The target is a 2Fe-2S ferredoxin-type domain-containing protein from Agreia.

Target sequence: MESDTGNPLVVEFDGEQHELLWPPAVPLAVFLKSRGIKVPYACGEGYCGGCIARLTGGSVTMAINEILDDDDLANDLILGCQAVPDGDEPISVRYD

Starting minibinder: GPEENAVTVKITKEQLERFDKEPAAFINFVSFNWADAVMDHGAPLKIENPDGKSAVIPDDVDKLSKAMEEAAKKLLSPEGEKSFKKFHDKLQ

A model of the two together, with the target as the first chain:
Amino acid sequence: MESDTGNPLVVEFDGEQHELLWPPAVPLAVFLKSRGIKVPYACGEGYCGGCIARLTGGSVTMAINEILDDDDLANDLILGCQAVPDGDEPISVRYD
Amino acid sequence: GPEENAVTVKITKEQLERFDKEPAAFINFVSFNWADAVMDHGAPLKIENPDGKSAVIPDDVDKLSKAMEEAAKKLLSPEGEKSFKKFHDKLQ
Repeated sequence: MESDTGNPLVVEFDGEQHELLWPPAVPLAVFLKSRGIKVPYACGEGYCGGCIARLTGGSVTMAINEILDDDDLANDLILGCQAVPDGDEPISVRYD
Repeated sequence: GPEENAVTVKITKEQLERFDKEPAAFINFVSFNWADAVMDHGAPLKIENPDGKSAVIPDDVDKLSKAMEEAAKKLLSPEGEKSFKKFHDKLQ
């Protein structure tokens, strides 16, 4: 049960909590939108802050990060349009 | 048919040159446009490059990663496809 099941994901958005399985190599914002969860994103290319969320558990990899600085990363900010799962641990994210 | 209703986006020459060098940019371009097509229009995404080649990304999130590899094969230069595959395999 490793490569095809995805990471358990909890997303808090708009006062609601969603429990999902996040497939590998799919950006978070893309995945959430495909499941009917309309999280914000603007450019989708990692150059703007329209897709910022906060990582509250687990780990992600960001393919492009042209906007978040070291302080932002230290405060657990991620670009939802760039984040993909890293490792096999459960992940939790909060928008706002 | 389904492809007749596809949302079509076109890659500029400048974007293609970028995507050949930056696999992450190609992934983001395809993923963002795919999400808009599926959720806003209930349709697959069709991507056309300046050379007249095209790829279709089905409206199934479980097929997105594999379809992106197929799109890179069809749309990018041979060097760009090679670079993309190397990068994309690391995200699996």

All structures and binding outcomes here are computed predictions, not measurements.

What happens with S31Y, a swap in binder helix 2, where the serine rests against target P27 and V30?

Prediction: The variant ranks worse than the start and cannot be placed reliably on the target. Tyrosine may be too bulky here.

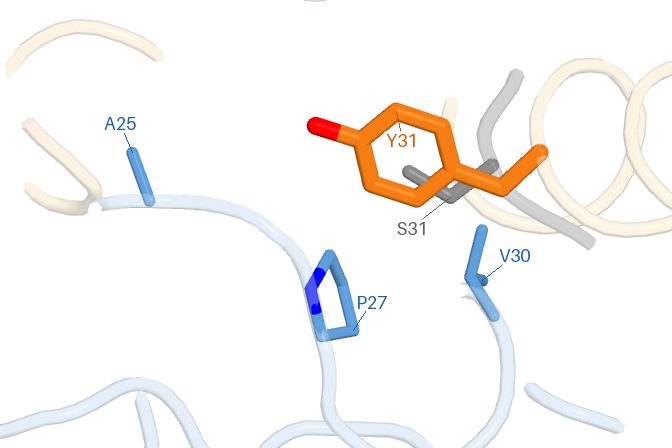
S31Y beside target A25, P27 and V30, with the old side chain gray, the new one orange and target residues blue. These views use one predicted model apiece and draw its polar contacts as dashes; the discussion ignores those that don't recur across predictions.

How does S65W fare in helix 3, where the serine only grazes target A25?

Prediction: This step is predicted to be damaging, and the binding geometry becomes uncertain. There may be too little room for tryptophan.

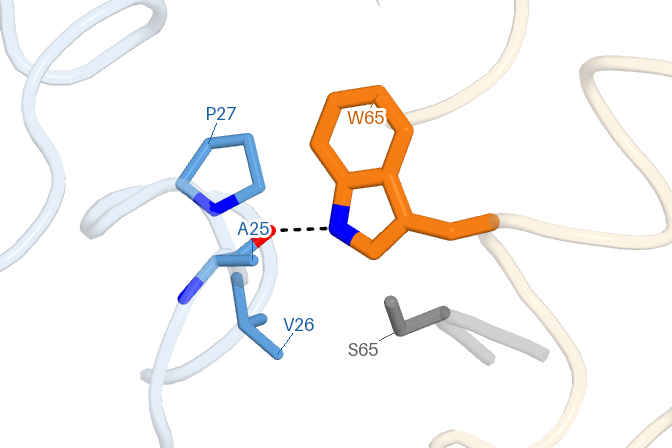
S65W near target A25, V26 and P27.

What about R18E/A24S/L64G? In helix 1, R18 forms a salt bridge with target E45. A24 in helix 2 meets target A63 and I64, and L64 in helix 3 meets target V26.

Prediction: The combination ranks worse, with no dependable pose. Charge repulsion and lost nonpolar packing are both plausible, but the swaps cannot be judged separately.

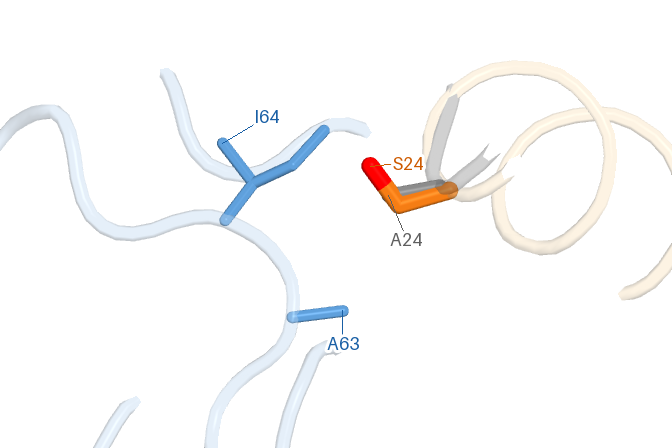
A24S, laid onto the earlier design's pose, beside target A63 and I64.

Where does E22D/F32W/L91Y rank? Loop residue E22 has no lasting target contact, F32 in helix 2 lies against target Y41 and G44, and L91 in helix 4 touches target A25.

Prediction: It ranks worse, so the start remains the current lead. The larger rings might crowd the interface, though the modelled complex is too uncertain to tell.

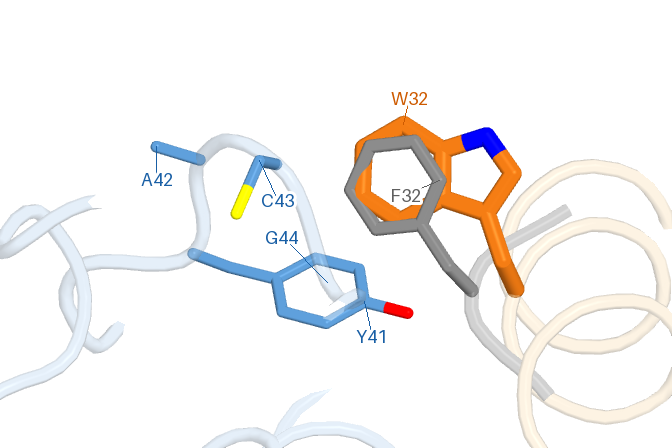
F32W beside target Y41, A42, C43 and G44.

What does D62F do in helix 3, where the aspartate has no consistent partner on the target?

Prediction: The swap is predicted to be strongly advantageous, and this variant becomes the current lead. F62 reaches target D4, L21 and P23. Elsewhere, binder L91 gains target A63, while binder S31 loses target P27. The ring probably covers a nonpolar leucine and proline patch that aspartate leaves unused.

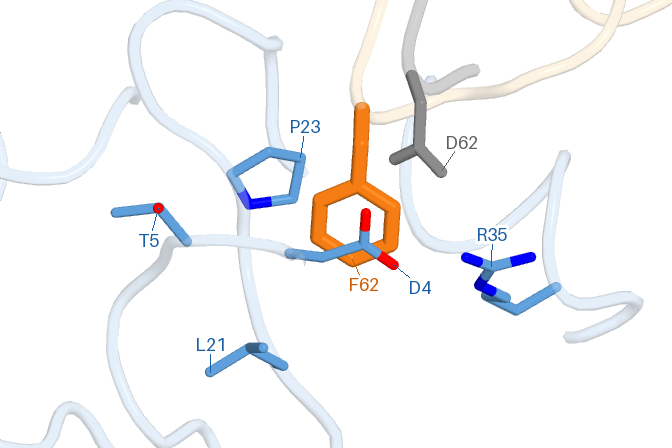
D62F among target D4, T5, L21, P23 and R35.

With F62 in place, what follows from D36W in helix 2, where the aspartate forms a salt bridge with target K33?

Prediction: This is predicted to be neutral, and the lead keeps D36. The tryptophan finds no regular partner, while other contacts shift, including binder V61 trading target P23 for S34. The salt bridge seems dispensable, as exposed charge pairs often are.

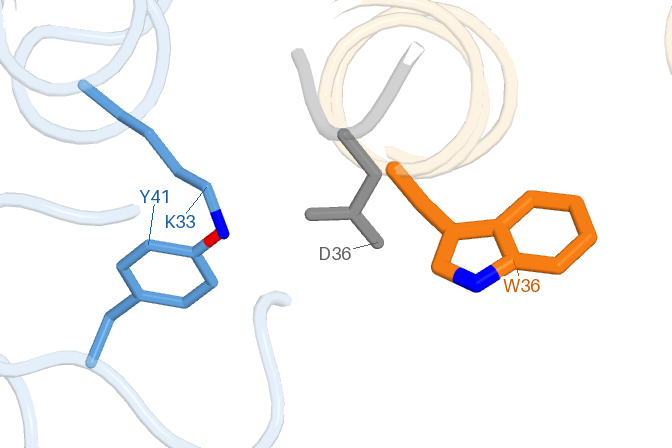
D36W near target K33 and Y41.

How does F62V compare, putting valine in place of the ring that touches target D4, L21 and P23?

Prediction: It ranks far worse, so F62 stays. Valine keeps no stable contact with the target. Although nonpolar, it is probably too short to reach the patch.

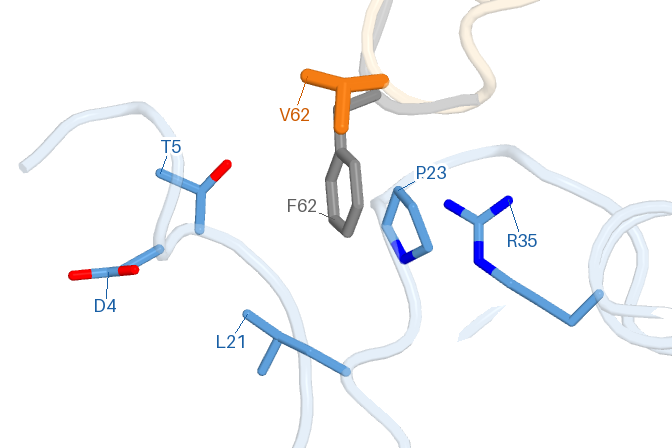
F62V with target D4, L21 and P23.

What is the effect of F32G/A35V/V61P? In helix 2, F32 contacts target V30, Y41, G44 and C81, and A35 touches target K33. V61 in helix 3 meets target P23, V26 and F31.

Prediction: Together the swaps are predicted to be beneficial, and all enter the current lead. G32 only brushes target Y41, V35 sits against target V30 and K33, and P61 meets target F31 and R35. Binder N28 gains target E45 and binder V38 gains target S34, while losses include the D36 salt bridge and a hydrogen bond from N28 to the target G44 backbone. The helices may settle into a better fit, but no single swap can take the credit.

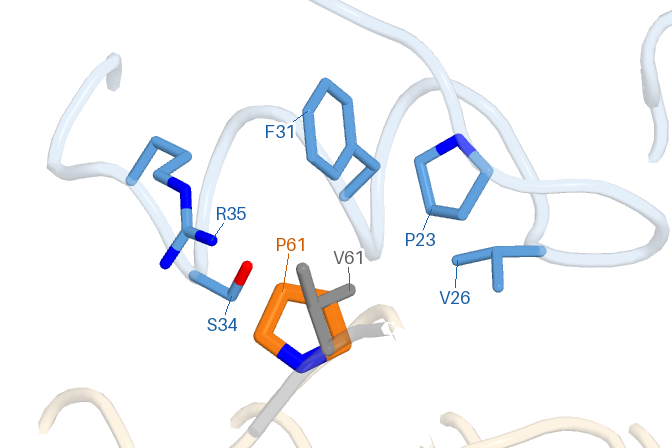
V61P among target P23, V26, F31, S34 and R35.

What comes of F87D in helix 4, where the ring leans on target A63?

Prediction: The swap is predicted to be strongly deleterious and is dropped. D87 makes no persistent target contact. Replacing a large nonpolar group with a charge could also disturb the binder's own packing, so the lost contact need not be the cause.

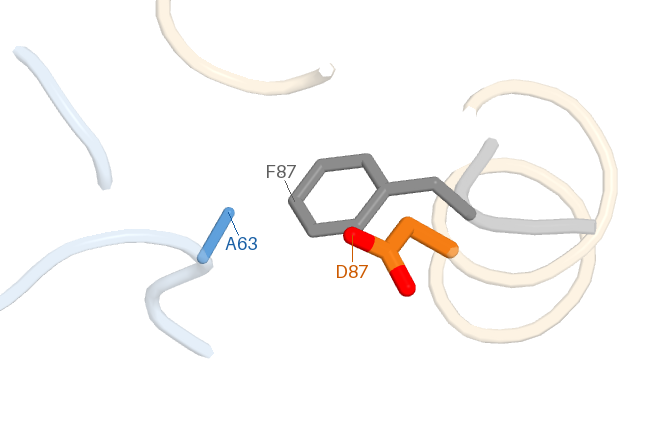
F87D beside target A63.

How does V35N fare in helix 2, where valine sits against target V30 and K33?

Prediction: It ranks worse, and V35 is retained. Asparagine keeps both neighbors and adds a hydrogen bond to the target V30 backbone, but binder N28 loses its hydrogen bond to target Q82. The new bond may not repay that loss and the cost of stripping water from an amide.

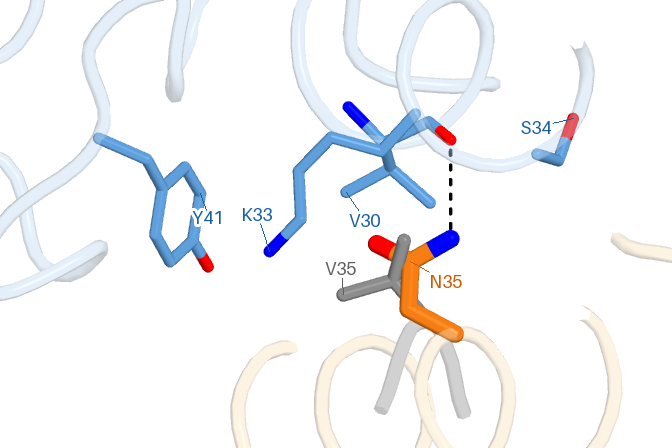
V35N with target V30, K33, S34 and Y41.

What if F62V/L64V/F87L puts smaller nonpolar residues into helices 3 and 4? F62 touches target D4, L21 and P23, L64 touches target V26, and F87 touches target A63.

Prediction: The variant ranks far worse than the current lead and has no trustworthy placement. Shorter side chains probably leave gaps. F62V is already predicted to be damaging alone, so the part played by the other swaps is unclear.

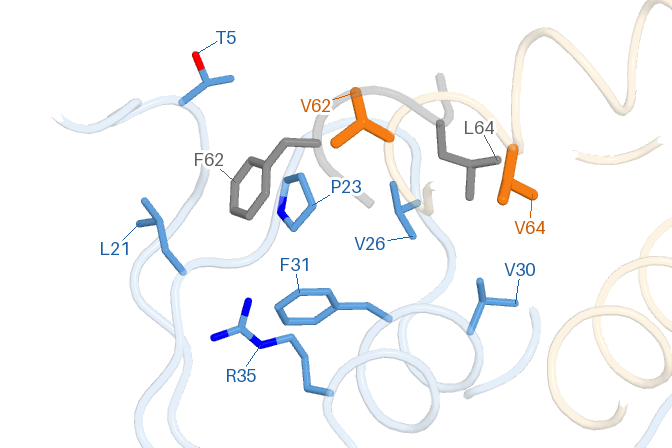
F62V and L64V near target L21, P23, V26 and F31.

What does I27Y do in helix 2, where isoleucine makes no sustained contact with the target?

Prediction: This step ranks better and gives the new current lead. Y27 forms a hydrogen bond to the target A25 backbone and lies against target P27 and A63. Binder H88 and L91 gain target A25, while binder S31 loosens from target V30 and binder F87 leaves target A63. Tyrosine likely suits the site by offering both a ring for nonpolar neighbors and a hydroxyl for the backbone.

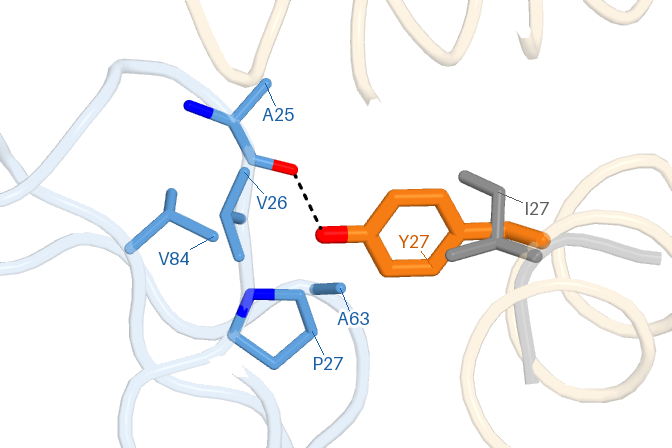
I27Y among target A25, V26, P27, A63 and V84.

Where does V35H/H88M/Q92I rank? V35 now meets target V30, K33 and S34, while H88 in helix 4 and Q92 at the binder's tail both touch target A25.

Prediction: The set is predicted to be deleterious and is not carried forward. H35 contacts target V30, K33 and Y41, M88 only skims target A25, and I92 meets target P24 and A25. Binder N28 and S65 gain hydrogen bonds to the target backbone, while binder M39 loses target K38. These contacts do not clearly explain the decline.

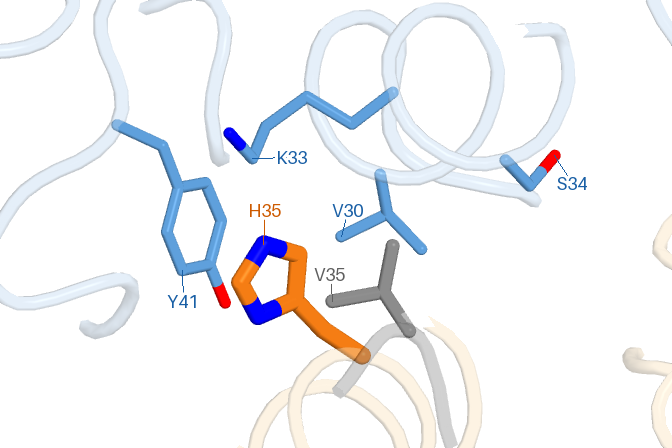
V35H beside target V30, K33, S34 and Y41.

What happens with L64G alone, at the helix 3 position that rests on target V26?

Prediction: It ranks far worse, with no reliable bound arrangement, so L64 stays. Glycine removes the nonpolar side chain and tends to loosen helices, and either effect could be responsible.

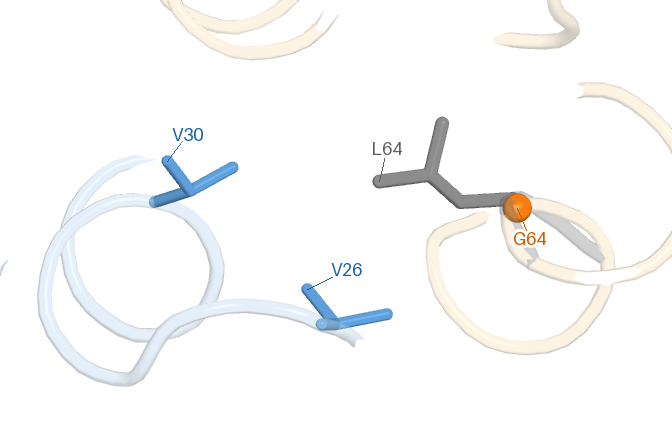
L64G near target V26 and V30.

How about T12S/S31A/S65A? Loop residue T12 has no regular target partner, S31 in helix 2 lightly brushes target P27 and V30, and S65 in helix 3 grazes target P24 and A25.

Prediction: The swaps are predicted to be tolerated, ranking about level with the current lead, which stays unchanged. S12 remains out of steady contact, A31 settles against target V30, A65 keeps the same faint contacts, and binder F62 regains target D4. Small residues probably fit where the bulky Y31 and W65 do not.

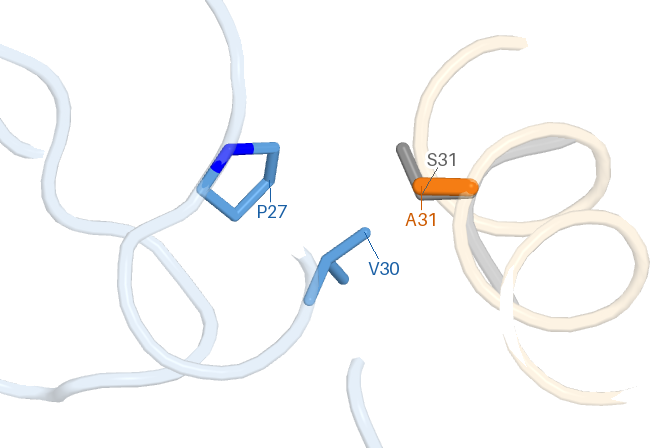
S31A beside target P27 and V30.

What does F62D do, returning aspartate to the helix 3 position whose ring now covers target L21 and P23?

Prediction: The reversal ranks worse, and the lead keeps F62. D62 scarcely reaches target P23, although binder F87 regains target A63. As with valine, the likely cost is leaving the nonpolar patch uncovered.

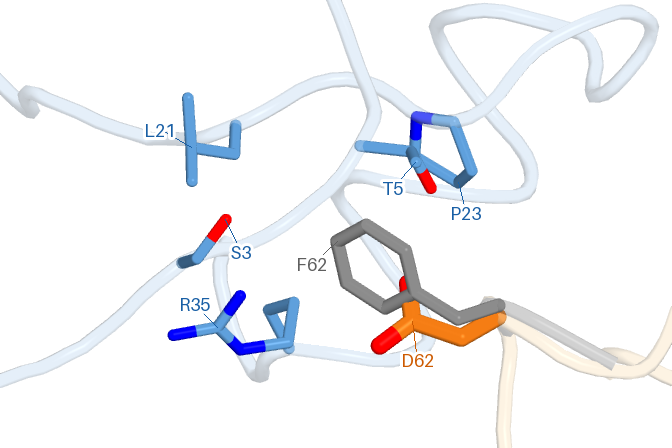
F62D among target S3, T5, L21, P23 and R35.

The best design overall carries I27Y/F32G/A35V/V61P/D62F. It ranks far better than the start, and its interface is predicted with confidence.

Final sequence: GPEENAVTVKITKEQLERFDKEPAAFYNFVSGNWVDAVMDHGAPLKIENPDGKSAVIPDDPFKLSKAMEEAAKKLLSPEGEKSFKKFHDKLQ

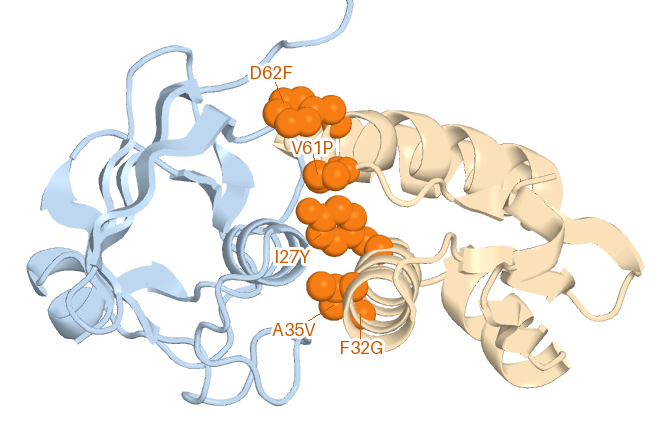
The whole final complex, with the target pale blue, the binder pale orange and side chains that differ from the start as orange spheres.

The predictions favor a binder that covers the target's nonpolar surface from L21 to F31. In binder helix 3, that means phenylalanine at 62 over target L21 and P23, and leucine at 64 against target V26. In helix 2, they favor tyrosine at 27, reaching target P27, A63 and the A25 backbone, and a compact nonpolar residue such as valine at 35 against target V30 and K33. Binder G32 and P61 are supported only as a set with V35.

Around these positions, the modelled interface uses binder N28 for a hydrogen bond to target Q82, binder A24 against target I64, and binder W34, V38 and M39 along the target's V30 to K38 stretch. Binder H88, L91 and Q92 gather around target A25.

The predictions argue against bulky rings at binder positions 31 and 65, valine or aspartate at 62, glycine at 64, asparagine at 35 and aspartate at 87. They give little weight to the salt bridge with target K33, and favor well-fitted nonpolar packing over simply adding hydrogen bonds.